# An antibody Fv against a DUF4406 domain-containing protein

The target was a DUF4406 domain-containing protein, or possibly one domain of it. The site was a mostly helical surface that extended into a neighboring loop and strand.

Target sequence: MIKLDPTKMYYLSHPCTSMGTMAENKNHEQECADDILGSQEGVSYRSRPWKNKIKLVRPLTLIPECMPGYEAMKRCMLILASCDAIVMCGDWKQSEGCKMELQAAKANGLEVLYYEQVVKD

Starting Fv: VH: EVQLVQSGAEVKKPGASVKVSCKASGYTIADYATHWVRQAPGQGLEWIGYIVAGFGYTTYRRKFQGRVTMTADTSTSTVYMELSSLRSEDTAVYYCARGHEGKFISGFDYWGQGTLVTVSS VL: DVQVTQSPSSLSASVGDRVTITCRSSQSLTDYDGENQLSWYLHKPGKAPQLLIYEASNRASGVPDRFSGSGSGTDFTLTISSLQPEDFATYYCQQSYRGPLTFGQGTKVEIK

Modelled complex:
Amino acid sequence: MIKLDPTKMYYLSHPCTSMGTMAENKNHEQECADDILGSQEGVSYRSRPWKNKIKLVRPLTLIPECMPGYEAMKRCMLILASCDAIVMCGDWKQSEGCKMELQAAKANGLEVLYYEQVVKD
Amino acid sequence: EVQLVQSGAEVKKPGASVKVSCKASGYTIADYATHWVRQAPGQGLEWIGYIVAGFGYTTYRRKFQGRVTMTADTSTSTVYMELSSLRSEDTAVYYCARGHEGKFISGFDYWGQGTLVTVSS
Amino acid sequence: DVQVTQSPSSLSASVGDRVTITCRSSQSLTDYDGENQLSWYLHKPGKAPQLLIYEASNRASGVPDRFSGSGSGTDFTLTISSLQPEDFATYYCQQSYRGPLTFGQGTKVEIK
């Protein structure tokens, strides 16, 4: 398991609409975030959230559902550019949005991480 | 059939700006990243940054941040790079180049012919 | 930033010689899918660079068979199996793994 750096901001990339409904994808994204925090922060990550040191930026919780897809993607890419790393989650290889985020992250020099590397088995 | 044709050579004084155009044919520029690379006399190749014309998304190498602006006009299939506050060190041949297979960052499969920009007092 | 360093900086060779140029990266260029994000270019004065090899080992369209790329991770090689008169040029490797995109310092191949 790779240990995340508490001084860095981590962009959580997860499919929004390509692998089910938006609600299903938001639930899966929440599970990914919980798995990461549970693995990195330990068992108290939920009961004492003010002690959590890992900074996850979660675009699925930040972008309005009514926004057009291309405008939402542009905003996600601007948010991504302010982060230090990207974490690829879910079935991202089947998501055009996630693949575009990965390419942009690489171009901006972000560290690239995958869900499997940052969570406990 | 893929071609990138750049604007002609420019002579500028220190402190001026230059805007180099790159007109594409044989493909849709909105689907590709367009990169800019320069070569100063006696030097190697130096990457400046890129634009994804479809989104207007840009990434600039840090040393050019604040002095470079890349724009695109998809209706004329033309990408522009403007470099301001010119110095003698900016004397170079400037190339536009297309990212391979539409990826944001990749090898560059087609290049413009180059535009010599000379900055002299 | 990812640094790439070429060796040698220059070499002299005759037509028909086998030429080997190496490129070493300061960090691995292998992505999650196993692809190595390194490209090779040929550059002649007064002309645009020409893509020879992408993803370490794939020849670009129209590039002769005498050009081959190999290597993975941090160590990469461009080989010209039988040097031709048109091959006297400067060669650059370029990493496309992580921005800022960086080129090697170049290897000038000169006629002996």
């Amino acid at each position: 398991m790779i240990k995340l750096d508490p001084t860095k901001m981590y962009y959580l990339s997860h499919p929004c609409t390509s692998m089910g409904t938006m609600a299903e994808n938001k639930n899966h994204e929440q599970e990914c975030a919980d798995d990461i925090l549970g693995s990195q922060e330990g068992v108290s990550y939920r009961s004492r959230p003010w002690k959590n040191k890992i900074k996850l930026v979660r675009p699925l919780t930040l972008i309005p559902e009514c926004m057009p897809g291309y405008e939402a993607m542009k905003r996600c890419m601007l948010i991504l550019a302010s982060c230090d790393a990207i974490v690829m989650c879910g079935d991202w290889k089947q998501s055009e949005g996630c693949k575009m985020e990965l390419q942009a992250a690489k171009a901006n020099g972000l560290e690239v991480l995958y869900y499997e590397q940052v969570v406990k088995d | 059939e893929v071609q990138l044709v750049q604007s002609g050579a420019e002579v500028k004084k220190p402190g001026a700006s230059v805007k180099v155009s790159c007109k594409a044919s044989g493909y849709t520029i909105a689907d590709y990243a367009t990169h800019w690379v320069r070569q100063a006399p006696g030097q190697g190749l130096e990457w400046i940054g890129y634009i994804v014309a479809g989104f207007g998304y840009t990434t600039y190498r840090r040393k050019f941040q604040g002095r470079v602006t890349m724009t695109a006009d998809t209706s004329t299939s033309t990408v522009y790079m403007e470099l301001s506050s010119l110095r003698s060190e900016d004397t170079a041949v400037y190339y536009c180049a297309r990212g391979h297979e539409g990826k944001f960052i990749s090898g560059f499969d087609y290049w413009g012919q180059g535009t010599l920009v000379t900055v002299s007092s | 930033d990812v640094q790439v360093t070429q060796s040698p900086s220059s070499l002299s060779a005759s037509v028909g010689d086998r030429v080997t140029i190496t490129c070493r990266s300061s960090q691995s260029l292998t992505d999650y899918d196993g692809e190595n994000q390194l490209s090779w270019y040929l550059h002649k004065p007064g002309k645009a660079p020409q893509l020879l090899i992408y993803e370490a080992s794939n020849r670009a369209s129209g590039v002769p068979d005498r050009f081959s790329g190999s290597g993975s991770g941090t160590d990469f090689t461009l080989t010209i199996s039988s040097l031709q008169p048109e091959d006297f040029a400067t060669y650059y490797c370029q990493q496309s793994y992580r921005g800022p995109l960086t080129f090697g310092q170049g290897t000038k191949v000169e006629i002996k």

Numbering runs sequentially along each chain rather than by an antibody scheme. Binder residues are marked VH or VL, and all others belong to the target.

At the start, VH covered a hydrophobic patch formed by Met73, Met77, Met100, Ala104 and Ala107. VL met Lys106, the loop at Gly109 and Leu110, and the surface around Tyr114. All structures and effects on binding came from computation, and none from experiment.

## The VL loops and CDR-H3

The first variant combined VL Tyr32Val and VL Arg98Thr. The tyrosine had rested against Trp92, Lys93 and Tyr114, while the arginine had hydrogen-bonded to the backbone of Gly109 and Leu110. The result was a large predicted loss against the starting design, which remained the baseline. The variant could not be placed reliably on the target. Both shorter side chains may have fallen short of their partners.

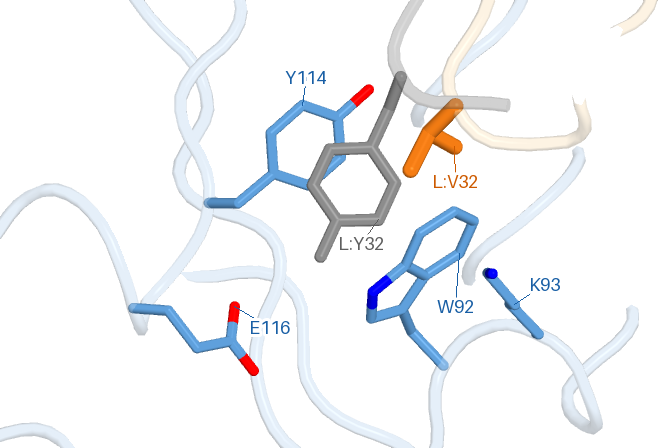
VL Tyr32Val near Trp92, Lys93, Tyr114 and Glu116, with the old side chain gray, the new one orange and target residues blue. Dashes in these pictures mark polar contacts in a single prediction; a bond that most other predictions lack is treated as absent in the text.

VL Tyr32Leu changed only the ring that lay against Trp92, Lys93 and Tyr114. It too was predicted to impair binding severely, and it gave no dependable complex. Hydrophobicity alone seemed insufficient here, suggesting a need for tyrosine's flat ring, reach or hydroxyl.

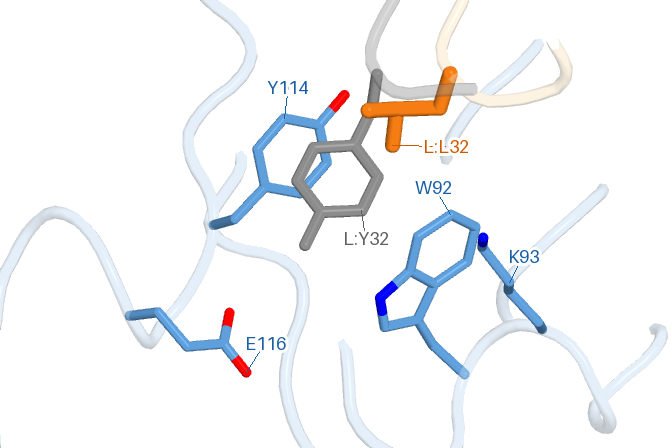
VL Tyr32Leu beside Trp92, Lys93, Tyr114 and Glu116.

VH Phe104Tyr came with VL Tyr97Lys. The phenylalanine had nestled among Met77, Met100, Gln103 and Ala104, whereas VL Tyr97 only grazed Lys106. Predicted binding was essentially unchanged, and the baseline stayed. VH Tyr104 touched just Gln103, VL Lys97 still grazed Lys106, and VL Tyr32 traded Lys93 for Gln117. The added hydroxyl may have suited the methionines poorly, though the contacts did not explain why leaving them cost so little.

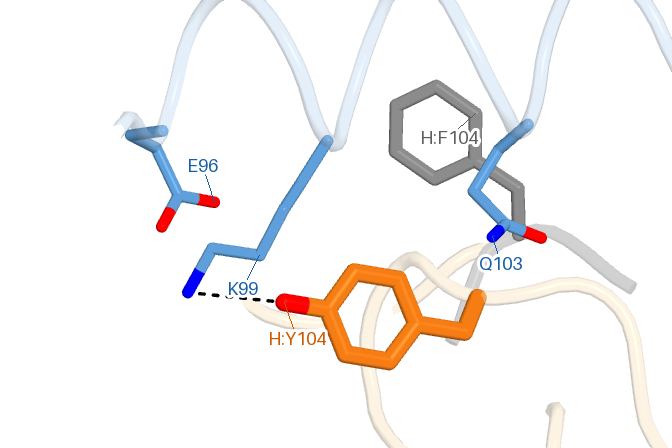
VH Phe104Tyr near Glu96, Lys99 and Gln103, with the old binder overlaid on the new pose.

VL Asp31Glu lengthened the side chain that formed a salt bridge with Lys106. This brought a predicted gain and became the baseline. The glutamate kept the bridge and also lay against the lysine, probably helped by its extra methylene. Nearby, VL Arg98 gained Lys106 and Val112 but released Gly109, and VL Tyr32 shifted from Lys93 to Gln117.

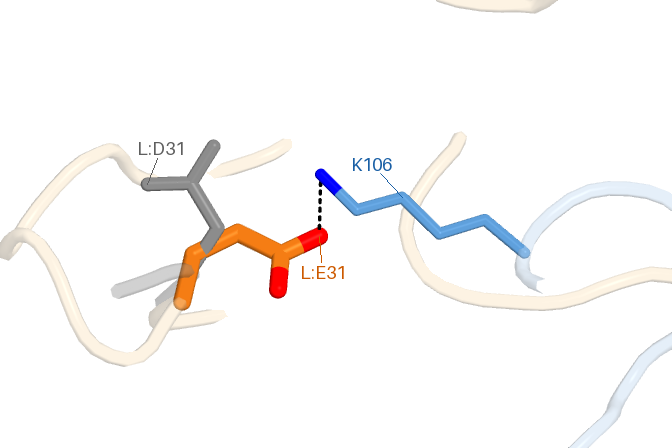
VL Asp31Glu next to Lys106.

## CDR-H2 and CDR-L3

VH Phe55Pro and VL Tyr97Arg replaced one ring that sat on Tyr70, Met73 and Met100 and another that brushed Lys106. A large predicted loss followed, with no trustworthy binding geometry. Uncovering the hydrophobic patch or constraining CDR-H2 with proline could have been responsible, but the arginine's share was unknown.

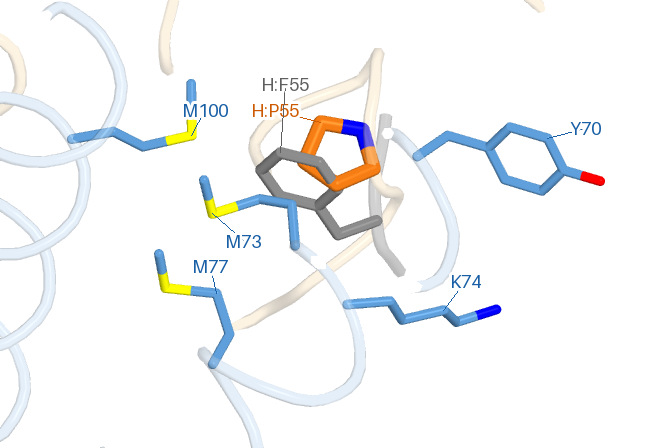
VH Phe55Pro facing Tyr70, Met73, Lys74, Met77 and Met100.

The reversion VL Glu31Asp was paired with VL Gly99Ile. Both old residues had held Lys106, the glutamate by its salt bridge and the glycine by a hydrogen bond between backbones. The pair was predicted to impair binding greatly, and its contacts could not be assigned. Because aspartate had been tolerated at the start, crowding by isoleucine seemed the likelier cause, although that change was not tested alone.

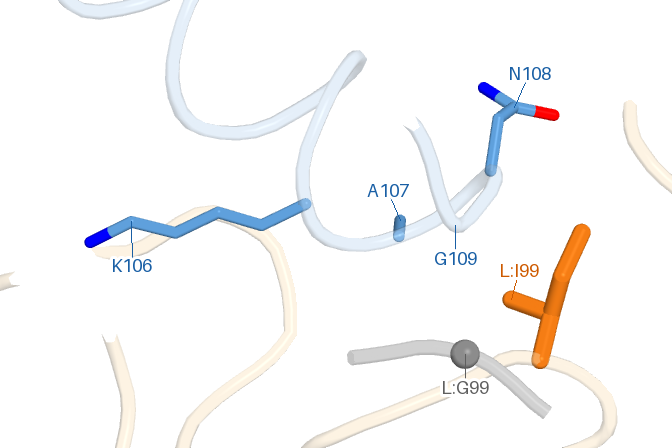
VL Gly99Ile alongside Lys106, Ala107, Asn108 and Gly109.

VL Tyr97Pro altered a residue with only a glancing contact to Lys106. The predicted loss was large, and no clear bound arrangement emerged. So slight a contact hardly accounted for this. Proline, which restricts the backbone and lacks an amide hydrogen, may have distorted the loop carrying VL Arg98 and VL Gly99.

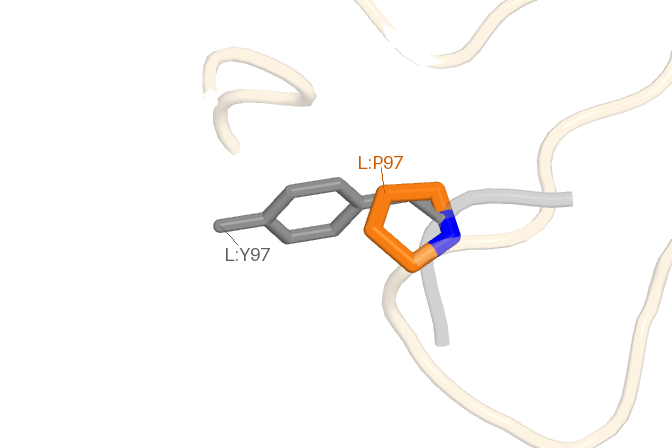
VL Tyr97Pro, with no target residue close enough to draw.

The next variant carried VH Phe55Asp and VH Thr59Asn. The phenylalanine had covered Tyr70, Met73 and Met100, and the threonine had hydrogen-bonded to Asn108. Together they gave a steep predicted loss and left the Fv's position uncertain. Burying a carboxylate against methionines would probably be costly, though the asparagine might also have contributed.

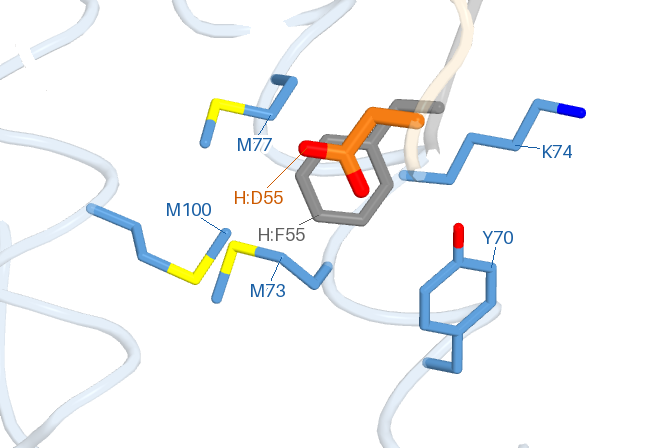
VH Phe55Asp near Tyr70, Met73, Lys74, Met77 and Met100, with the variant overlaid on the earlier pose.

## Around the helix from Met100 to Asn108

VH Ile105Leu and VL Arg98Lys were tried together. The isoleucine had leaned on Lys106 and Ala107, while the arginine touched Lys106 and Val112 and bonded to the Leu110 backbone. These changes were predicted to impair binding sharply, and no reliable complex resulted. With hydrophobicity and charge preserved, the loss pointed to isoleucine's branching, arginine's broad hydrogen-bonding group, or both.

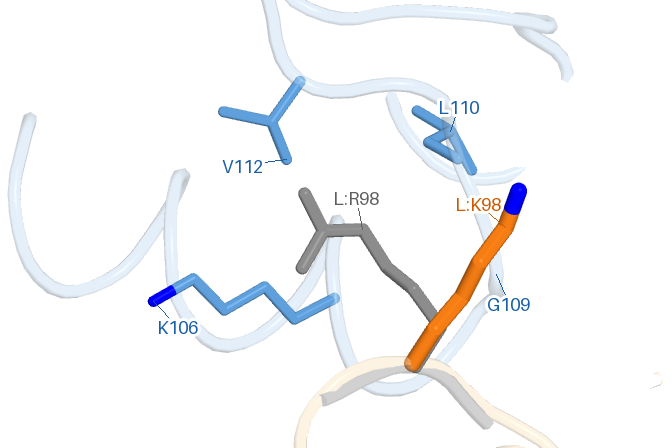
VL Arg98Lys among Lys106, Gly109, Leu110 and Val112.

VH Lys103Leu removed the charge from a residue lying against Gln103. The outcome was a large predicted loss, without a structure firm enough to interpret. A branched, nonpolar side chain may have been a poor fit for a position that preferred a flexible, polar one.

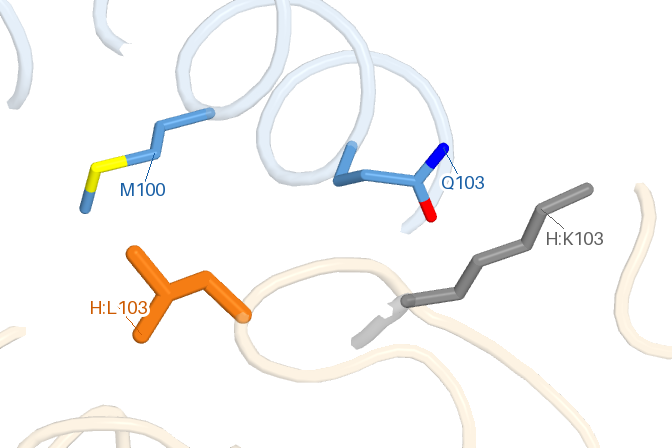
VH Lys103Leu near Met100 and Gln103, with the variant overlaid on the earlier pose.

VH Phe104Trp enlarged a residue that, in this baseline, contacted Met100, Gln103 and Ala104 and hydrogen-bonded through its backbone to Gln103. It was predicted to improve binding and was carried forward. Tryptophan touched the same residues, though without the hydrogen bond. VL Arg98 regained contact with Gly109, while VH Thr59 lost its bond to Asn108. The broader ring plausibly covered the helix more fully.

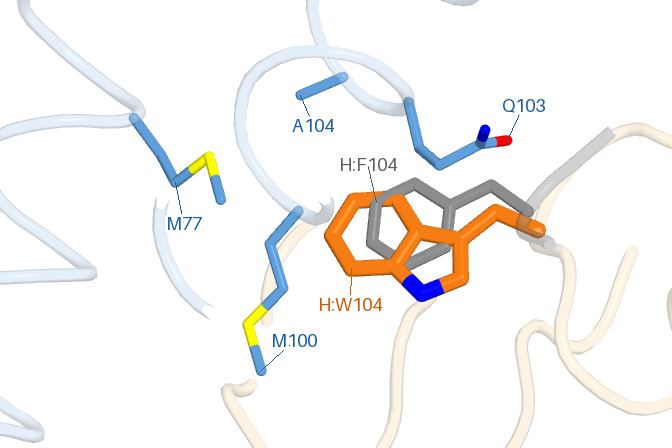
VH Phe104Trp with Met77, Met100, Gln103 and Ala104.

VH Thr59Asp put a charge where threonine now only skimmed Ala107 and Asn108. A heavy predicted loss resulted, and the binding mode was unresolved. Neither target residue offered a positive charge, so the aspartate may have lost hydration without compensation.

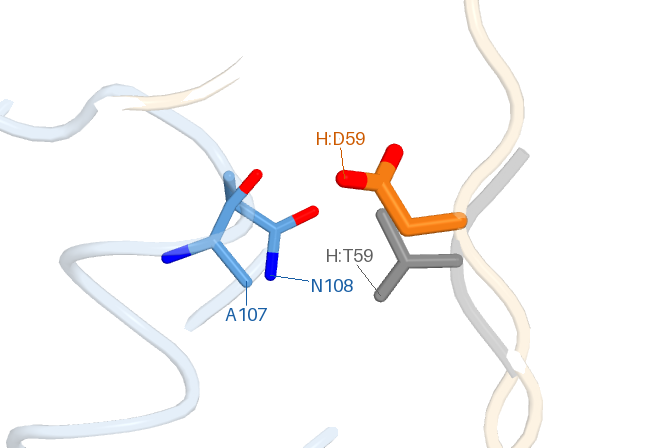
VH Thr59Asp beside Ala107 and Asn108.

VH Lys103Glu reversed the charge of a residue by then in marginal contact with Gln103. Predicted binding held about level, and the change was not kept. The glutamate made the same faint contact, and the bond from VH Thr59 to Asn108 returned. Set beside the leucine variant, this suggested that polarity mattered more here than the sign of the charge.

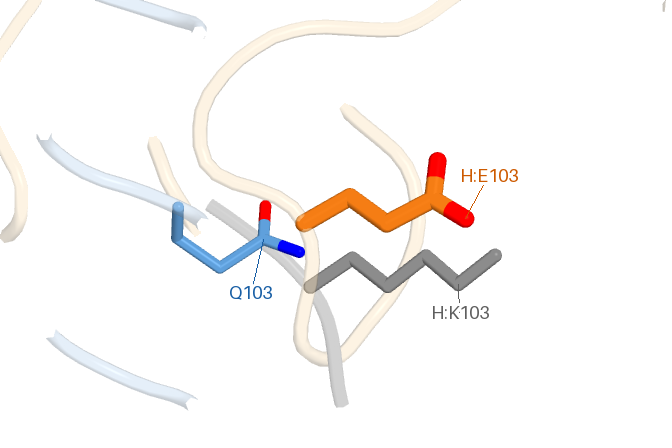
VH Lys103Glu next to Gln103.

## The interface rim and the contacts with Lys106

VH Glu101Pro and VL Glu35Asp changed two loop residues that had no persistent target contact. The pair produced a predicted gain and became the baseline. Neither new residue settled against the target. The bond from VH Thr59 to Asn108 reappeared, but it had done so without benefit in the previous variant, so the contacts did not explain the gain. Either change might have acted through loop shape.

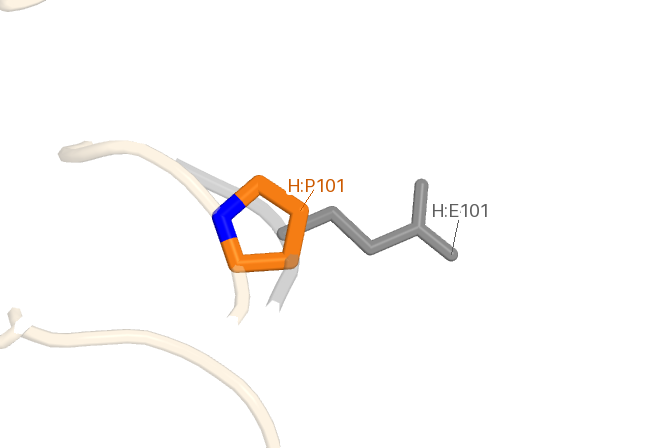
VH Glu101Pro, with no target residue near enough to show.

VH Gly54Phe accompanied VH Ile105Gln. The glycine had made no lasting contact, while the isoleucine rested on Lys106 and Ala107. This combination was predicted to impair binding badly, and it yielded no credible placement. The new ring could have disturbed CDR-H2, or the polar amide could have spoiled a nonpolar contact.

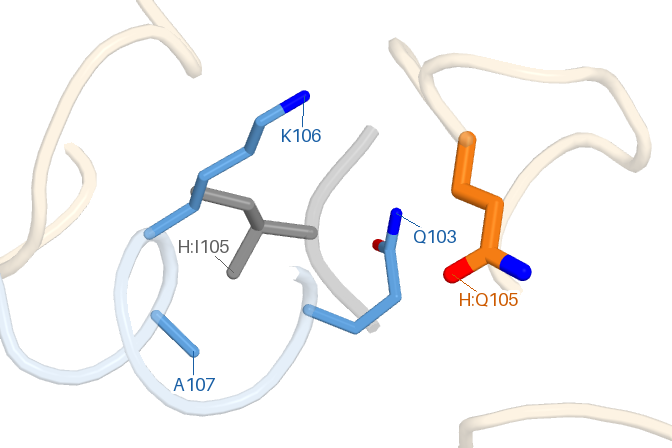
VH Ile105Gln near Gln103, Lys106 and Ala107, with the variant overlaid on the earlier pose.

VL Tyr97Arg and VL Gly99Glu replaced the tyrosine that brushed Lys106 and the glycine bonded to that lysine's backbone. The predicted loss was large, with no well-defined complex. As with isoleucine, a side chain at VL position 99 may have kept the backbones apart. However, VL Tyr97Arg had also appeared in an earlier large predicted loss, so neither change could be singled out.

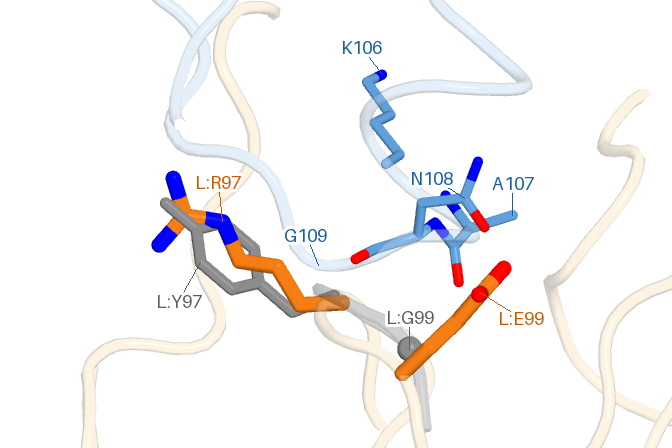
VL Gly99Glu and VL Tyr97Arg near Lys106, Ala107, Asn108 and Gly109, with the variant overlaid on the earlier pose.

## The whole interface

The best design carried VH Glu101Pro, VH Phe104Trp, VL Asp31Glu and VL Glu35Asp. It showed a large predicted gain over the start, with a confidently modelled interface.

Final Fv: VH: EVQLVQSGAEVKKPGASVKVSCKASGYTIADYATHWVRQAPGQGLEWIGYIVAGFGYTTYRRKFQGRVTMTADTSTSTVYMELSSLRSEDTAVYYCARGHPGKWISGFDYWGQGTLVTVSS VL: DVQVTQSPSSLSASVGDRVTITCRSSQSLTEYDGDNQLSWYLHKPGKAPQLLIYEASNRASGVPDRFSGSGSGTDFTLTISSLQPEDFATYYCQQSYRGPLTFGQGTKVEIK

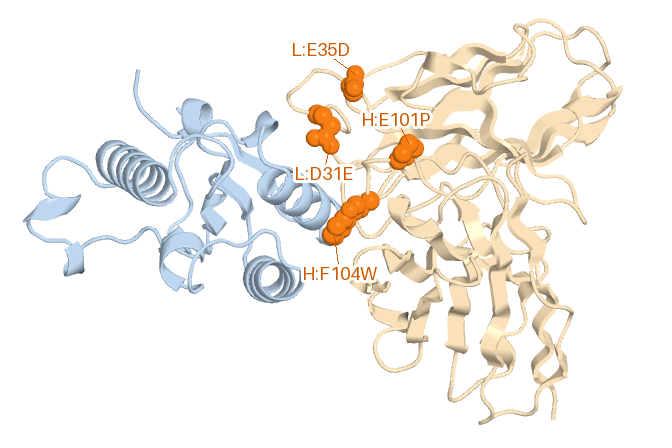
The final complex, with the target pale blue, the binder pale orange and side chains that differ from the start as orange spheres.

The predictions favored aromatic cover for the target's methionine-rich helices. VH Phe55 spanned Tyr70, Met73, Lys74, Met77 and Met100, while VH Trp104, preferred over phenylalanine, met Met77, Met100, Gln103 and Ala104. VH Tyr50 and VH Ile105 covered Ala107, and the neutral, polar VH Tyr57 and VH Thr59 hydrogen-bonded to Asn108.

Around Lys106, they favored the longer acid VL Glu31 for the salt bridge and the small VL Gly99 for backbone pairing. VL Arg98 supplied a long hydrogen-bond donor for the Leu110 backbone, and VL Tyr32 an aromatic ring for Tyr114 and Gln117. Outside the direct contacts, VH Pro101 and VL Asp35 were favored as a pair.

The predictions argued against leucine at VL 32 or VH 103, aspartate at VH 59 and proline at VL 97, whereas VH 103 accepted either charge. Replacing VH Phe55, VH Ile105, VL Arg98 or VL Gly99 was also disfavored, although that evidence came only from paired changes.